# Mutating a minibinder against a calponin-homology domain-containing protein

The target is a calponin-homology (CH) domain-containing protein from Clupeocephala.

Target sequence: MEWRQQTSVSCADAFTEAQRWIEEVTGKSFGCNNFRAALENGVLLCDLINQLKPGIIKRLNRLSTPIAGLDNVSVFLKACGKLGLNVSQLFHPGDLQDLSTRVLITIYWLGRKAHLDPFYSGPQLNFKAFEGLLGLALSKVNLLFRLPVMHSWSTHFSC

Starting binder: SSEEERRRLRRRLRRLIRSFRALVRRFERPRRNPGGSSEEAEERIDRMLAALISLLSQILNVIREMRRS

Predicted complex (target, then binder):
């Protein structure tokens, strides 16, 4: 109970900053306060990486079907790989549905790539806003270290 | 075998957790020597954050693999 409440609070700054940065880079609004709903069709994510590296995604499916959304997310993740992110830095499509910290981690690494790119002159991600993920992770790691049975670990890393 | 893979994942997870906790303590510790330029201090903090996020990603990956085995 208590660690789940701490988990929610410690993620808030990273979600707020990720939204701010995506909106400023793309020039488009989430239109709502629901992080999953705004990103699950993959359109904003594809627009984001196209601003970071123009032309990296050539086709984008703007239909509002679940298949179009899944395709866009898959195309986005492939483009992240082309930009130099490795598989450990990437979320899986299901992570969008669960609002996993892995989605925030991928956005963090994109922000680092943009920061280091001499040809990118757009808005910068505030890396300090992601420090809250460390507090959450340490709390969960400390609980897991004290637990004798590993199968209970799966319930501690959901937001 | 599946049992060997689970043992390998547990060993890797333990090593990753140990490294993560050690680095978090360095990150949270007030710097005994905060001197140098503000830019150098900020750069060092950014590098430590990146290393911690990398370790977190690896921990999450091992946990996901353990769920599948």
């Amino acid at each position: 109970m208590e660690w789940r409440q701490q988990t929610s609070v410690s993620c808030a700054d990273a979600f707020t900053e990720a939204q701010r940065w995506i909106e400023e880079v793309t020039g488009k609004s989430f239109g709502c306060n629901n992080f999953r709903a705004a990103l699950e069709n993959g359109v904003l994510l594809c627009d984001l990486i196209n601003q970071l590296k123009p032309g990296i995604i050539k086709r984008l499916n703007r239909l509002s079907t679940p298949i179009a959304g899944l395709d866009n997310v898959s195309v986005f993740l492939k483009a992240c790989g082309k930009l130099g992110l490795n598989v450990s830095q990437l979320f899986h499509p299901g992570d969008l549905q669960d609002l996993s910290t892995r989605v925030l981690i991928t956005i963090y690494w994109l922000g680092r790539k943009a920061h280091l790119d001499p040809f990118y002159s757009g808005p910068q991600l505030n890396f300090k806003a992601f420090e809250g993920l460390l507090g959450l992770a340490l709390s969960k790691v400390n609980l897991l270290f004290r637990l004798p049975v590993m199968h209970s670990w799966s319930t501690h890393f959901s937001c | 075998s599946s049992e060997e893979e689970r043992r390998r994942l547990r060993r890797r997870l333990r090593r990753l957790i140990r490294s993560f906790r050690a680095l978090v303590r360095r990150f949270e510790r007030p710097r005994r020597n905060p001197g140098g330029s503000s830019e150098e201090a900020e750069e060092r903090i950014d590098r430590m954050l990146a290393a911690l996020i990398s370790l977190l990603s690896q921990i999450l990956n091992v946990i996901r693999e353990m769920r599948r085995s």

Every structure and outcome here comes from a structural model, so the effects are plausible predictions that have not been measured.

## Glutamine in place of Arg21

Arg21, on the binder's first helix, hydrogen-bonds to the target's Asn142. Glutamine in its place: no predicted change in binding.

Gln21 rests against the target's Met150 instead. Elsewhere, the binder's Phe20 gains the target's Leu134, while its Glu42 loses a salt bridge to Lys128. These exchanges may cancel out. The starting design remains the running best.

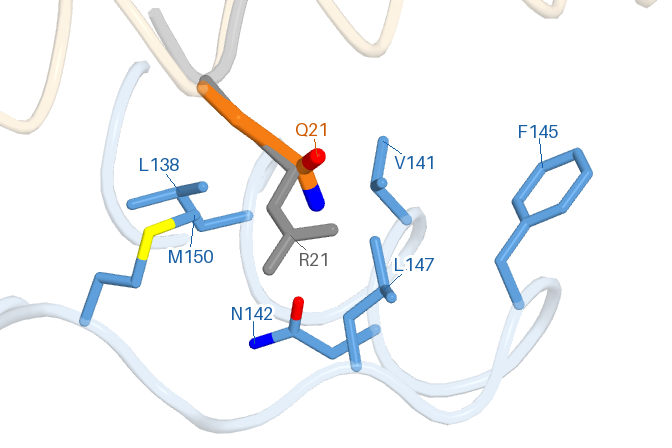
Glutamine in place of Arg21 near the target's Asn142 and Met150, with the old side chain gray, the new one orange and target residues blue. Dashes in these pictures mark polar contacts in a single prediction; a bond that most other predictions lack is treated as absent in the text.

## Histidine in place of Ser57

Ser57, on the binder's second helix, sits against the target's Ser88. The histidine variant should bind the target far less tightly than the running best.

The model cannot place this mutant on the target with confidence. A ring may be too bulky for the space serine occupies, so serine stays.

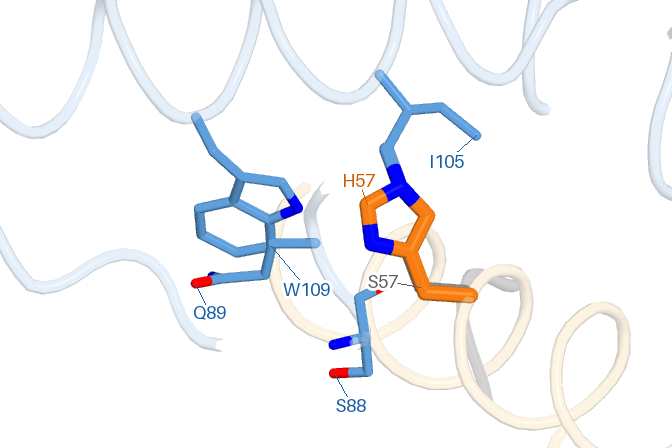
Histidine in place of Ser57, with the target's Ser88, Gln89, Ile105 and Trp109.

## Isoleucine in place of Phe20

The binder's Phe20, on the first helix, leans on the target's Leu138. Following the change to isoleucine, the modelled complex shows impaired binding.

Ile20 still reaches Leu138, but the binder shifts, gaining contacts with the target's Phe145, Leu147 and Trp153 and losing others with Lys128, Glu131 and Leu134. The broad aromatic ring probably seats the helix better than a branched side chain. Phenylalanine is retained.

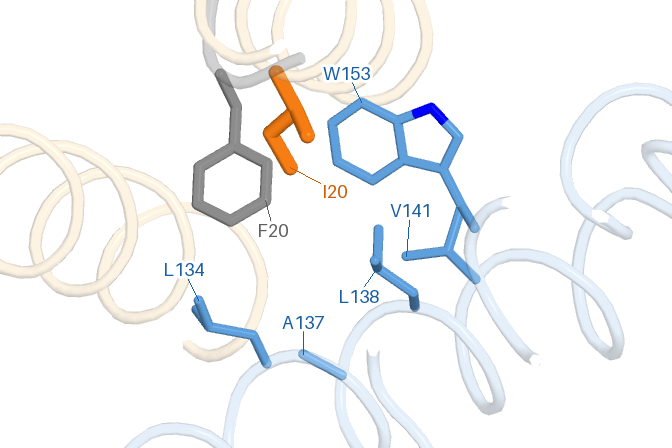
Isoleucine in place of Phe20, with the target's Leu134, Leu138 and Val141.

## Histidine in place of Asn61

Asn61, on the binder's second helix, hydrogen-bonds to the target's Arg102. Histidine here seems to enhance predicted affinity.

His61 lies against the target's Val87 and Ser88, and the binder shifts so that its Ile53 leaves the target's Ile105. A flat, partly polar ring may suit this mixed greasy and polar patch well enough to outweigh the lost hydrogen bond. This mutant becomes the running best.

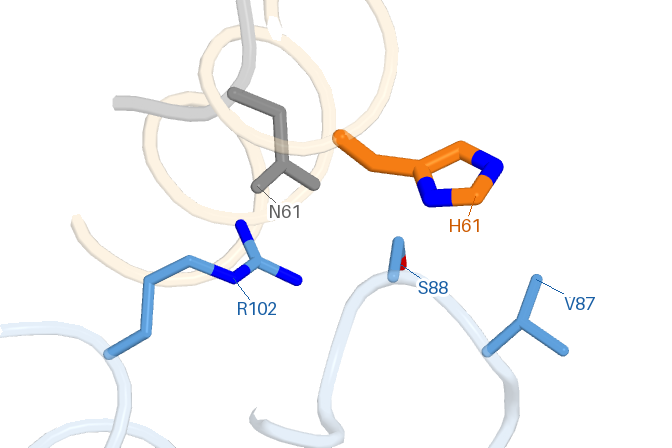
Histidine in place of Asn61, with the target's Val87, Ser88 and Arg102.

## Lysine in place of His61

The binder's His61 now covers the target's Val87 and Ser88. Here's the takeaway for lysine in its place: predicted binding deteriorates sharply.

No reliable arrangement of the complex emerges. Lysine lacks the ring, and its positive charge may be repelled by the target's nearby Arg102. Histidine stays.

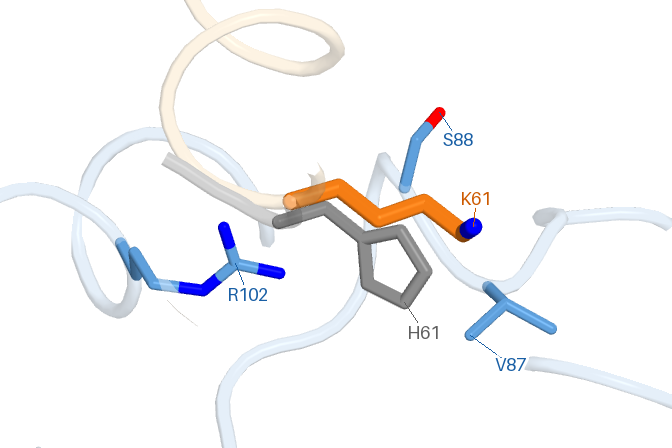
Lysine in place of His61, with the target's Val87, Ser88 and Arg102.

## Glutamine in place of Ile63

In the running best, Ile63, late in the binder's second helix, touches the target's Phe145. Glutamine in its place seems to help binding in the model.

Gln63 meets the target's Leu144 instead. Trading one hydrophobic neighbor for another does not explain the gain, though a polar tip may suit a partly exposed site. The mutation is carried forward.

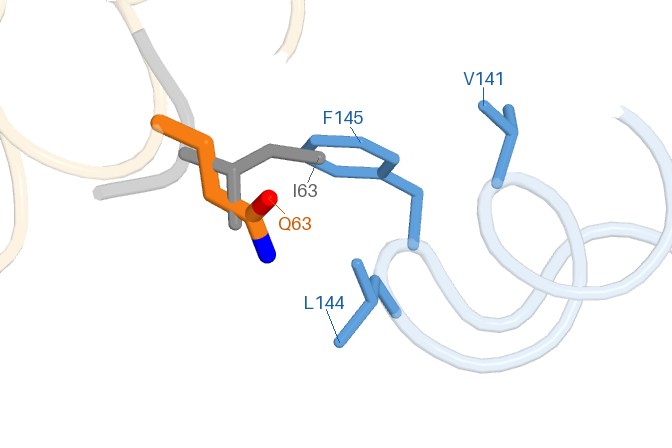
Glutamine in place of Ile63, with the target's Val141, Leu144 and Phe145.

## Tryptophan in place of Ala50, valine in place of Ile53, leucine in place of Ile59, arginine in place of His61

All four sit on the binder's second helix. Ala50 grazes the target's Tyr108, Trp109 and Arg112, while Ile53 nestles among Tyr108, Trp109, Leu133 and Leu134. Ile59 brushes the target's Val141, and His61 covers Val87 and Ser88. The four mutations together: a far worse predicted binder.

The model finds no convincing placement. Trp50 could crowd the interface, and Arg61 repeats the positive charge tried with lysine, but neither can be singled out. None is kept.

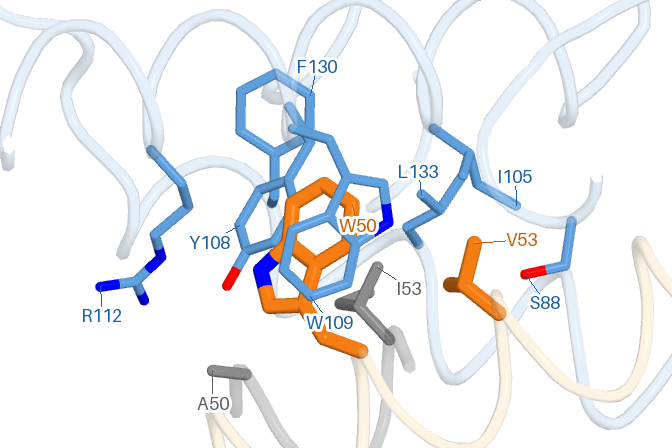
Tryptophan in place of Ala50 and valine in place of Ile53, laid onto the earlier pose, with the target's Tyr108, Trp109 and Arg112.

## Alanine in place of Val24, leucine in place of Ile53, isoleucine in place of Leu56, glutamine in place of Arg64

The binder's Val24 contacts the target's Leu138 and Trp153, and Ile53 fills the patch around Trp109. Leu56 meets the target's Ile105 and Ala137. Arg64 hydrogen-bonds to the target's His92 and pairs with Asp95, close to the like-charged Arg102. This variant should bind the target much less tightly than the running best.

Ala24 makes no lasting contact, Leu53 loses Trp109, Ile56 loses Ile105, and Gln64 merely rests on His92. The salt bridge from the binder's Asp46 to the target's Arg112 also goes. Thinner packing at several sites probably adds up, and the set is dropped.

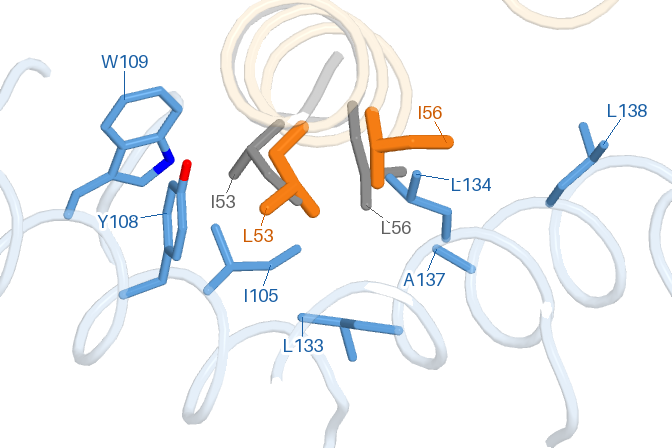
Leucine in place of Ile53 and isoleucine in place of Leu56, with the target's Ile105, Trp109 and Ala137.

## Arginine in place of Glu28, methionine in place of Ile53, histidine in place of Arg64, valine in place of Ser69

The binder's Glu28 lies against the target's Trp153 and hydrogen-bonds to its backbone. Ile53 occupies the Tyr108 and Trp109 patch, Arg64 engages the target's His92 and Asp95, and the terminal Ser69 has no stable partner. Following these mutations, the modelled complex shows improved binding.

The binder shifts, and Arg28 meets the target's Trp3 and Arg4. Met53 contacts Tyr108, Trp109 and Leu134, His64 keeps His92, and Val69 remains free. The binder's Arg21, Phe27 and Leu56 gain the target's Phe145, Trp3 and Phe157, respectively. Wider aromatic packing and less repulsion from Arg102 may both contribute, but no single mutation can be credited. All four enter the running best.

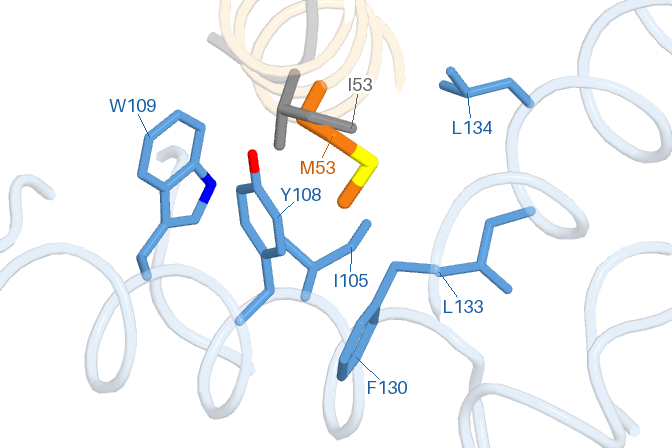
Methionine in place of Ile53, with the target's Tyr108, Trp109 and Leu134.

## Lysine in place of Arg31

Arg31, in the loop between the binder's helices, makes no lasting contact with the target. Lysine in its place seems to leave predicted affinity intact.

Lys31 is also unengaged and preserves the charge, which likely explains the tolerance, although the binder's Leu56 loses the target's Phe157. The running best is unchanged.

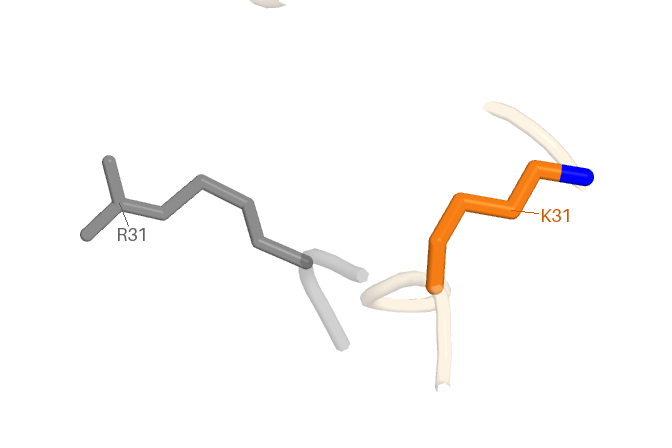
Lysine in place of Arg31, with the old binder laid onto the new pose and no target residue close enough to draw.

## Tryptophan in place of Phe27

Phe27, late in the binder's first helix, touches the target's Trp3 and Glu131. Here's the takeaway for tryptophan: predicted binding holds steady.

Trp27 keeps both partners and adds the target's Leu134, but the binder's Leu56 and Ile59 lose Phe157 and Trp153. The larger ring appears to fit without a net benefit, so phenylalanine stays.

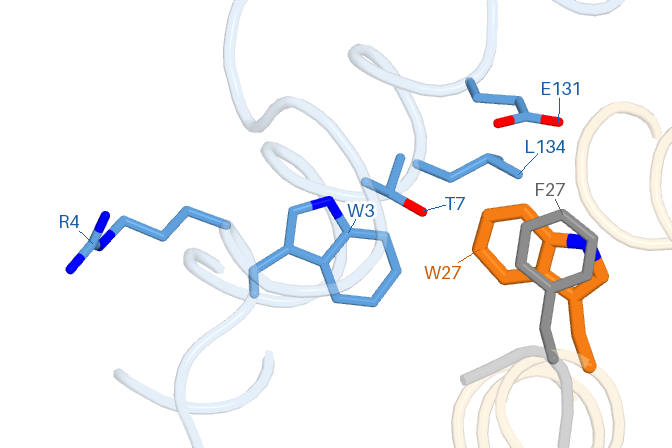
Tryptophan in place of Phe27, with the target's Trp3, Glu131 and Leu134.

## Tyrosine in place of Arg14, serine in place of Met53, tryptophan in place of Gln63, proline in place of Arg67

The binder's Arg14 has no stable partner, and Met53 contacts the target's Tyr108, Trp109 and Leu134. Gln63 now rests on the target's Trp153, and Arg67 hydrogen-bonds to Ser154. This combination seems to hurt predicted binding badly.

In a shifted complex, Tyr14 reaches the target's Phe145, Trp63 meets Leu144 and Leu147, and Pro67 skims Val149. Ser53 touches Gln89 and hydrogen-bonds to Trp109, but gives up methionine's hydrophobic packing. That loss may matter, as may proline's tendency to break helices, though their effects cannot be separated. None is adopted.

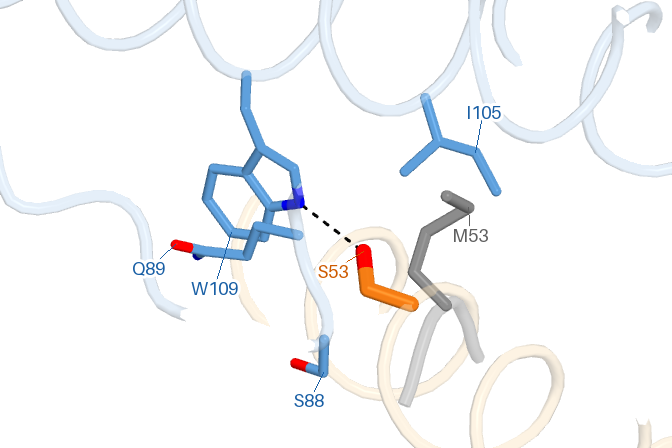
Serine in place of Met53, with the old binder laid onto the new pose, beside the target's Gln89 and Trp109.

## Tryptophan in place of Arg14, tyrosine in place of Leu52, phenylalanine in place of Ile59, serine in place of His61

The binder's Arg14 is unengaged, while Leu52 touches the target's Leu134, Ile59 touches Trp153, and His61 covers Val87 and Ser88. These mutations together: a much worse binder, by prediction.

The binder docks differently, with Tyr52 against the target's Ile105 and Ala137 and no lasting contact from Trp14, Phe59 or Ser61. Added bulk and the missing histidine could each disturb the fit. The running best stands.

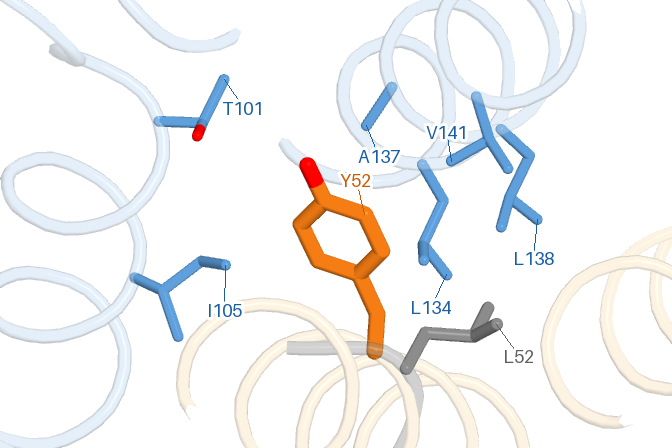
Tyrosine in place of Leu52, with the old binder laid onto the new pose, beside the target's Ile105, Leu134 and Ala137.

## Alanine in place of Met53

The binder's Met53 spans the target's Tyr108, Trp109 and Leu134. The alanine variant should bind the target less tightly than the running best.

The binder adopts another orientation, in which Ala53 only grazes the target's Ser88 and Ile105. A methyl group is probably too short to anchor the helix in the hydrophobic patch. Methionine stays.

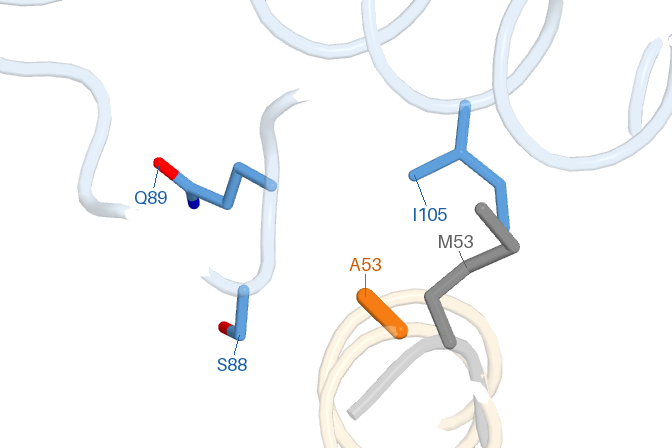
Alanine in place of Met53, with the old binder laid onto the new pose, beside the target's Ser88, Gln89 and Ile105.

## Leucine in place of Met53

The same binder methionine again starts against the target's Tyr108, Trp109 and Leu134. Following the change to leucine, the predicted complex shows impaired binding.

Leu53 keeps Tyr108 and Leu134 and adds Leu133, but misses Trp109, as it did in the earlier combination. The binder shifts and loses contacts with the target's Glu131, Trp153 and Phe157. Hydrophobicity alone seems insufficient, and methionine's flexible, unbranched chain may fit better. It is retained.

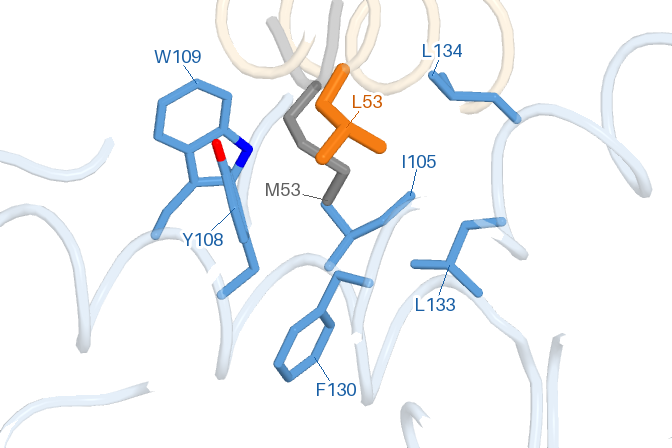
Leucine in place of Met53, with the target's Tyr108, Trp109, Leu133 and Leu134.

## Alanine in place of Leu52

Leu52, on the binder's second helix, lies against the target's Leu134. Alanine in its place seems to leave modelled affinity intact.

Ala52 still reaches Leu134, while the binder's Arg21 and Ser57 gain the target's Leu138 and Ser88. Unlike its neighbor at position 53, this site apparently needs little bulk. With no clear gain, leucine stays.

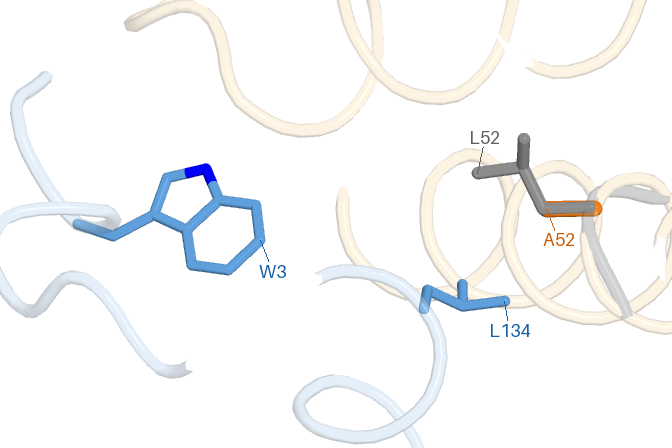
Alanine in place of Leu52, with the target's Trp3 and Leu134.

## Glutamate in place of Arg14

Arg14, on the binder's first helix, has no regular target partner. Here's the takeaway for glutamate: expected binding holds steady.

Glu14 only brushes the target's Trp153, and the binder's Phe27 loses Trp3. The position is probably too peripheral for a charge reversal to matter. Arginine remains.

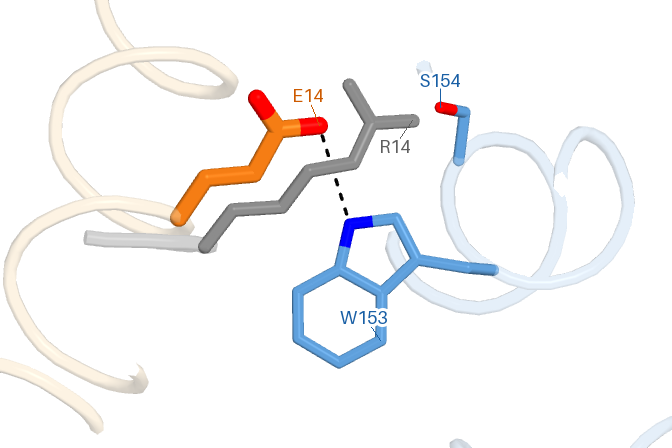
Glutamate in place of Arg14, with the target's Trp153 and Ser154.

## Lysine in place of Leu49

Leu49, on the binder's second helix, contacts the target's Phe127 and Glu131. Lysine here seems not to matter for predicted binding.

Lys49 forms a salt bridge with Glu131 but leaves Phe127, and the binder's Phe20, Phe27 and Arg28 each lose some packing. The charge pair may simply offset those losses. Leucine is kept.

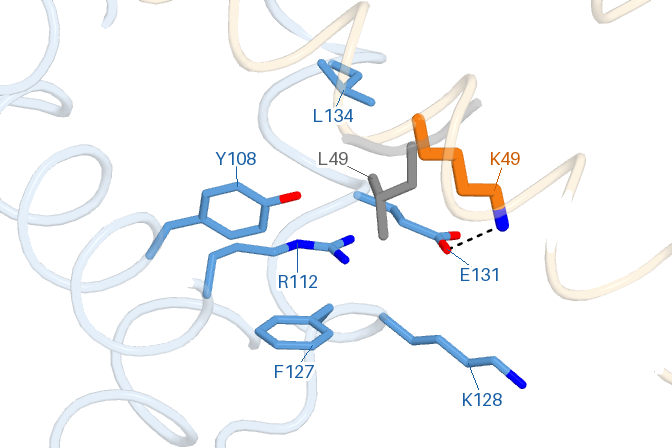
Lysine in place of Leu49, with the target's Phe127, Lys128 and Glu131.

## Glutamine in place of Arg67

Arg67, near the binder's C-terminus, hydrogen-bonds to the target's Ser154. Glutamine in its place: no change in computed binding.

Gln67 finds no lasting partner, and the binder's Arg28 and Gln63 lose the target's Trp3 and Trp153. The hydrogen bond likely contributes little, perhaps because water competes for it. The mutation is not carried forward.

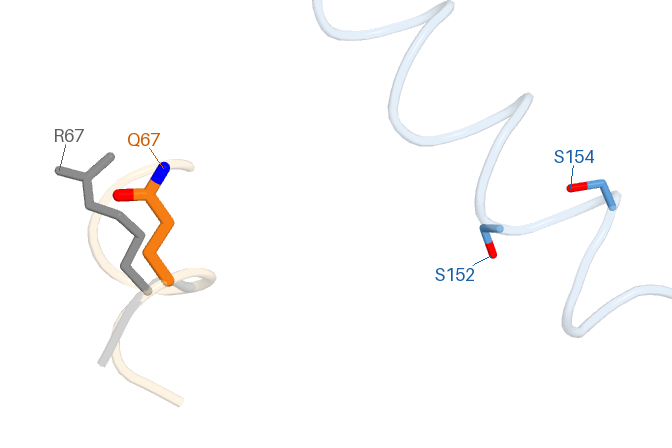
Glutamine in place of Arg67, with the target's Ser152 and Ser154.

## What the target wants from a binder

The best design overall carries Arg28, Met53, His61, Gln63, His64 and Val69. Its interface is modelled with confidence, and it is predicted to bind far better than the starting design.

Final binder: SSEEERRRLRRRLRRLIRSFRALVRRFRRPRRNPGGSSEEAEERIDRMLAALMSLLSQILHVQHEMRRV

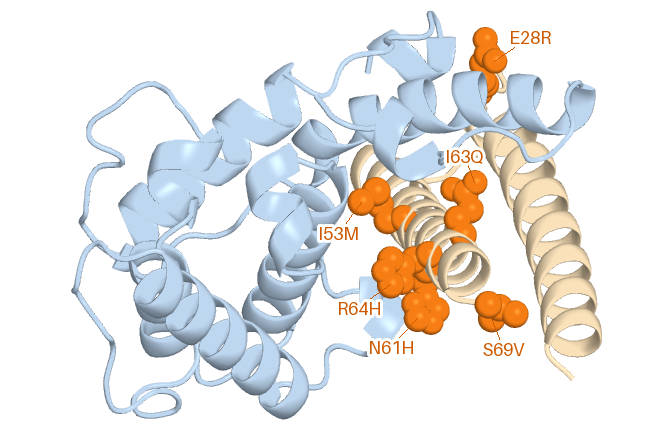
The final complex, with the target pale blue, the binder pale orange and side chains that differ from the start as orange spheres.

The predictions favor two helices presenting a closely fitted hydrophobic face. On the binder's first helix, Ile17, Phe20 and Val24 cover the target's stretch from Leu134 to Phe145, with phenylalanine preferred to isoleucine at position 20. Either aromatic tried at position 27 suits the target's Trp3 and Glu131.

On the binder's second helix, position 53 favors methionine over alanine or leucine against the target's Tyr108, Trp109 and Leu134, while Leu56 covers Ile105 and Ala137. Position 57 favors small serine, position 61 a histidine ring against the target's Val87 and Ser88, and position 63 glutamine over isoleucine. Salt bridges from the binder's Glu42 and Asp46 to the target's Lys128 and Arg112 complete the interface, though neither residue was mutated.

Binder positions 14, 21, 31, 49, 52 and 67 each tolerate the single substitution tried, without a predicted gain. The predictions argue against shrinking position 53, putting histidine's bulk at position 57, or placing lysine at position 61 near the target's Arg102.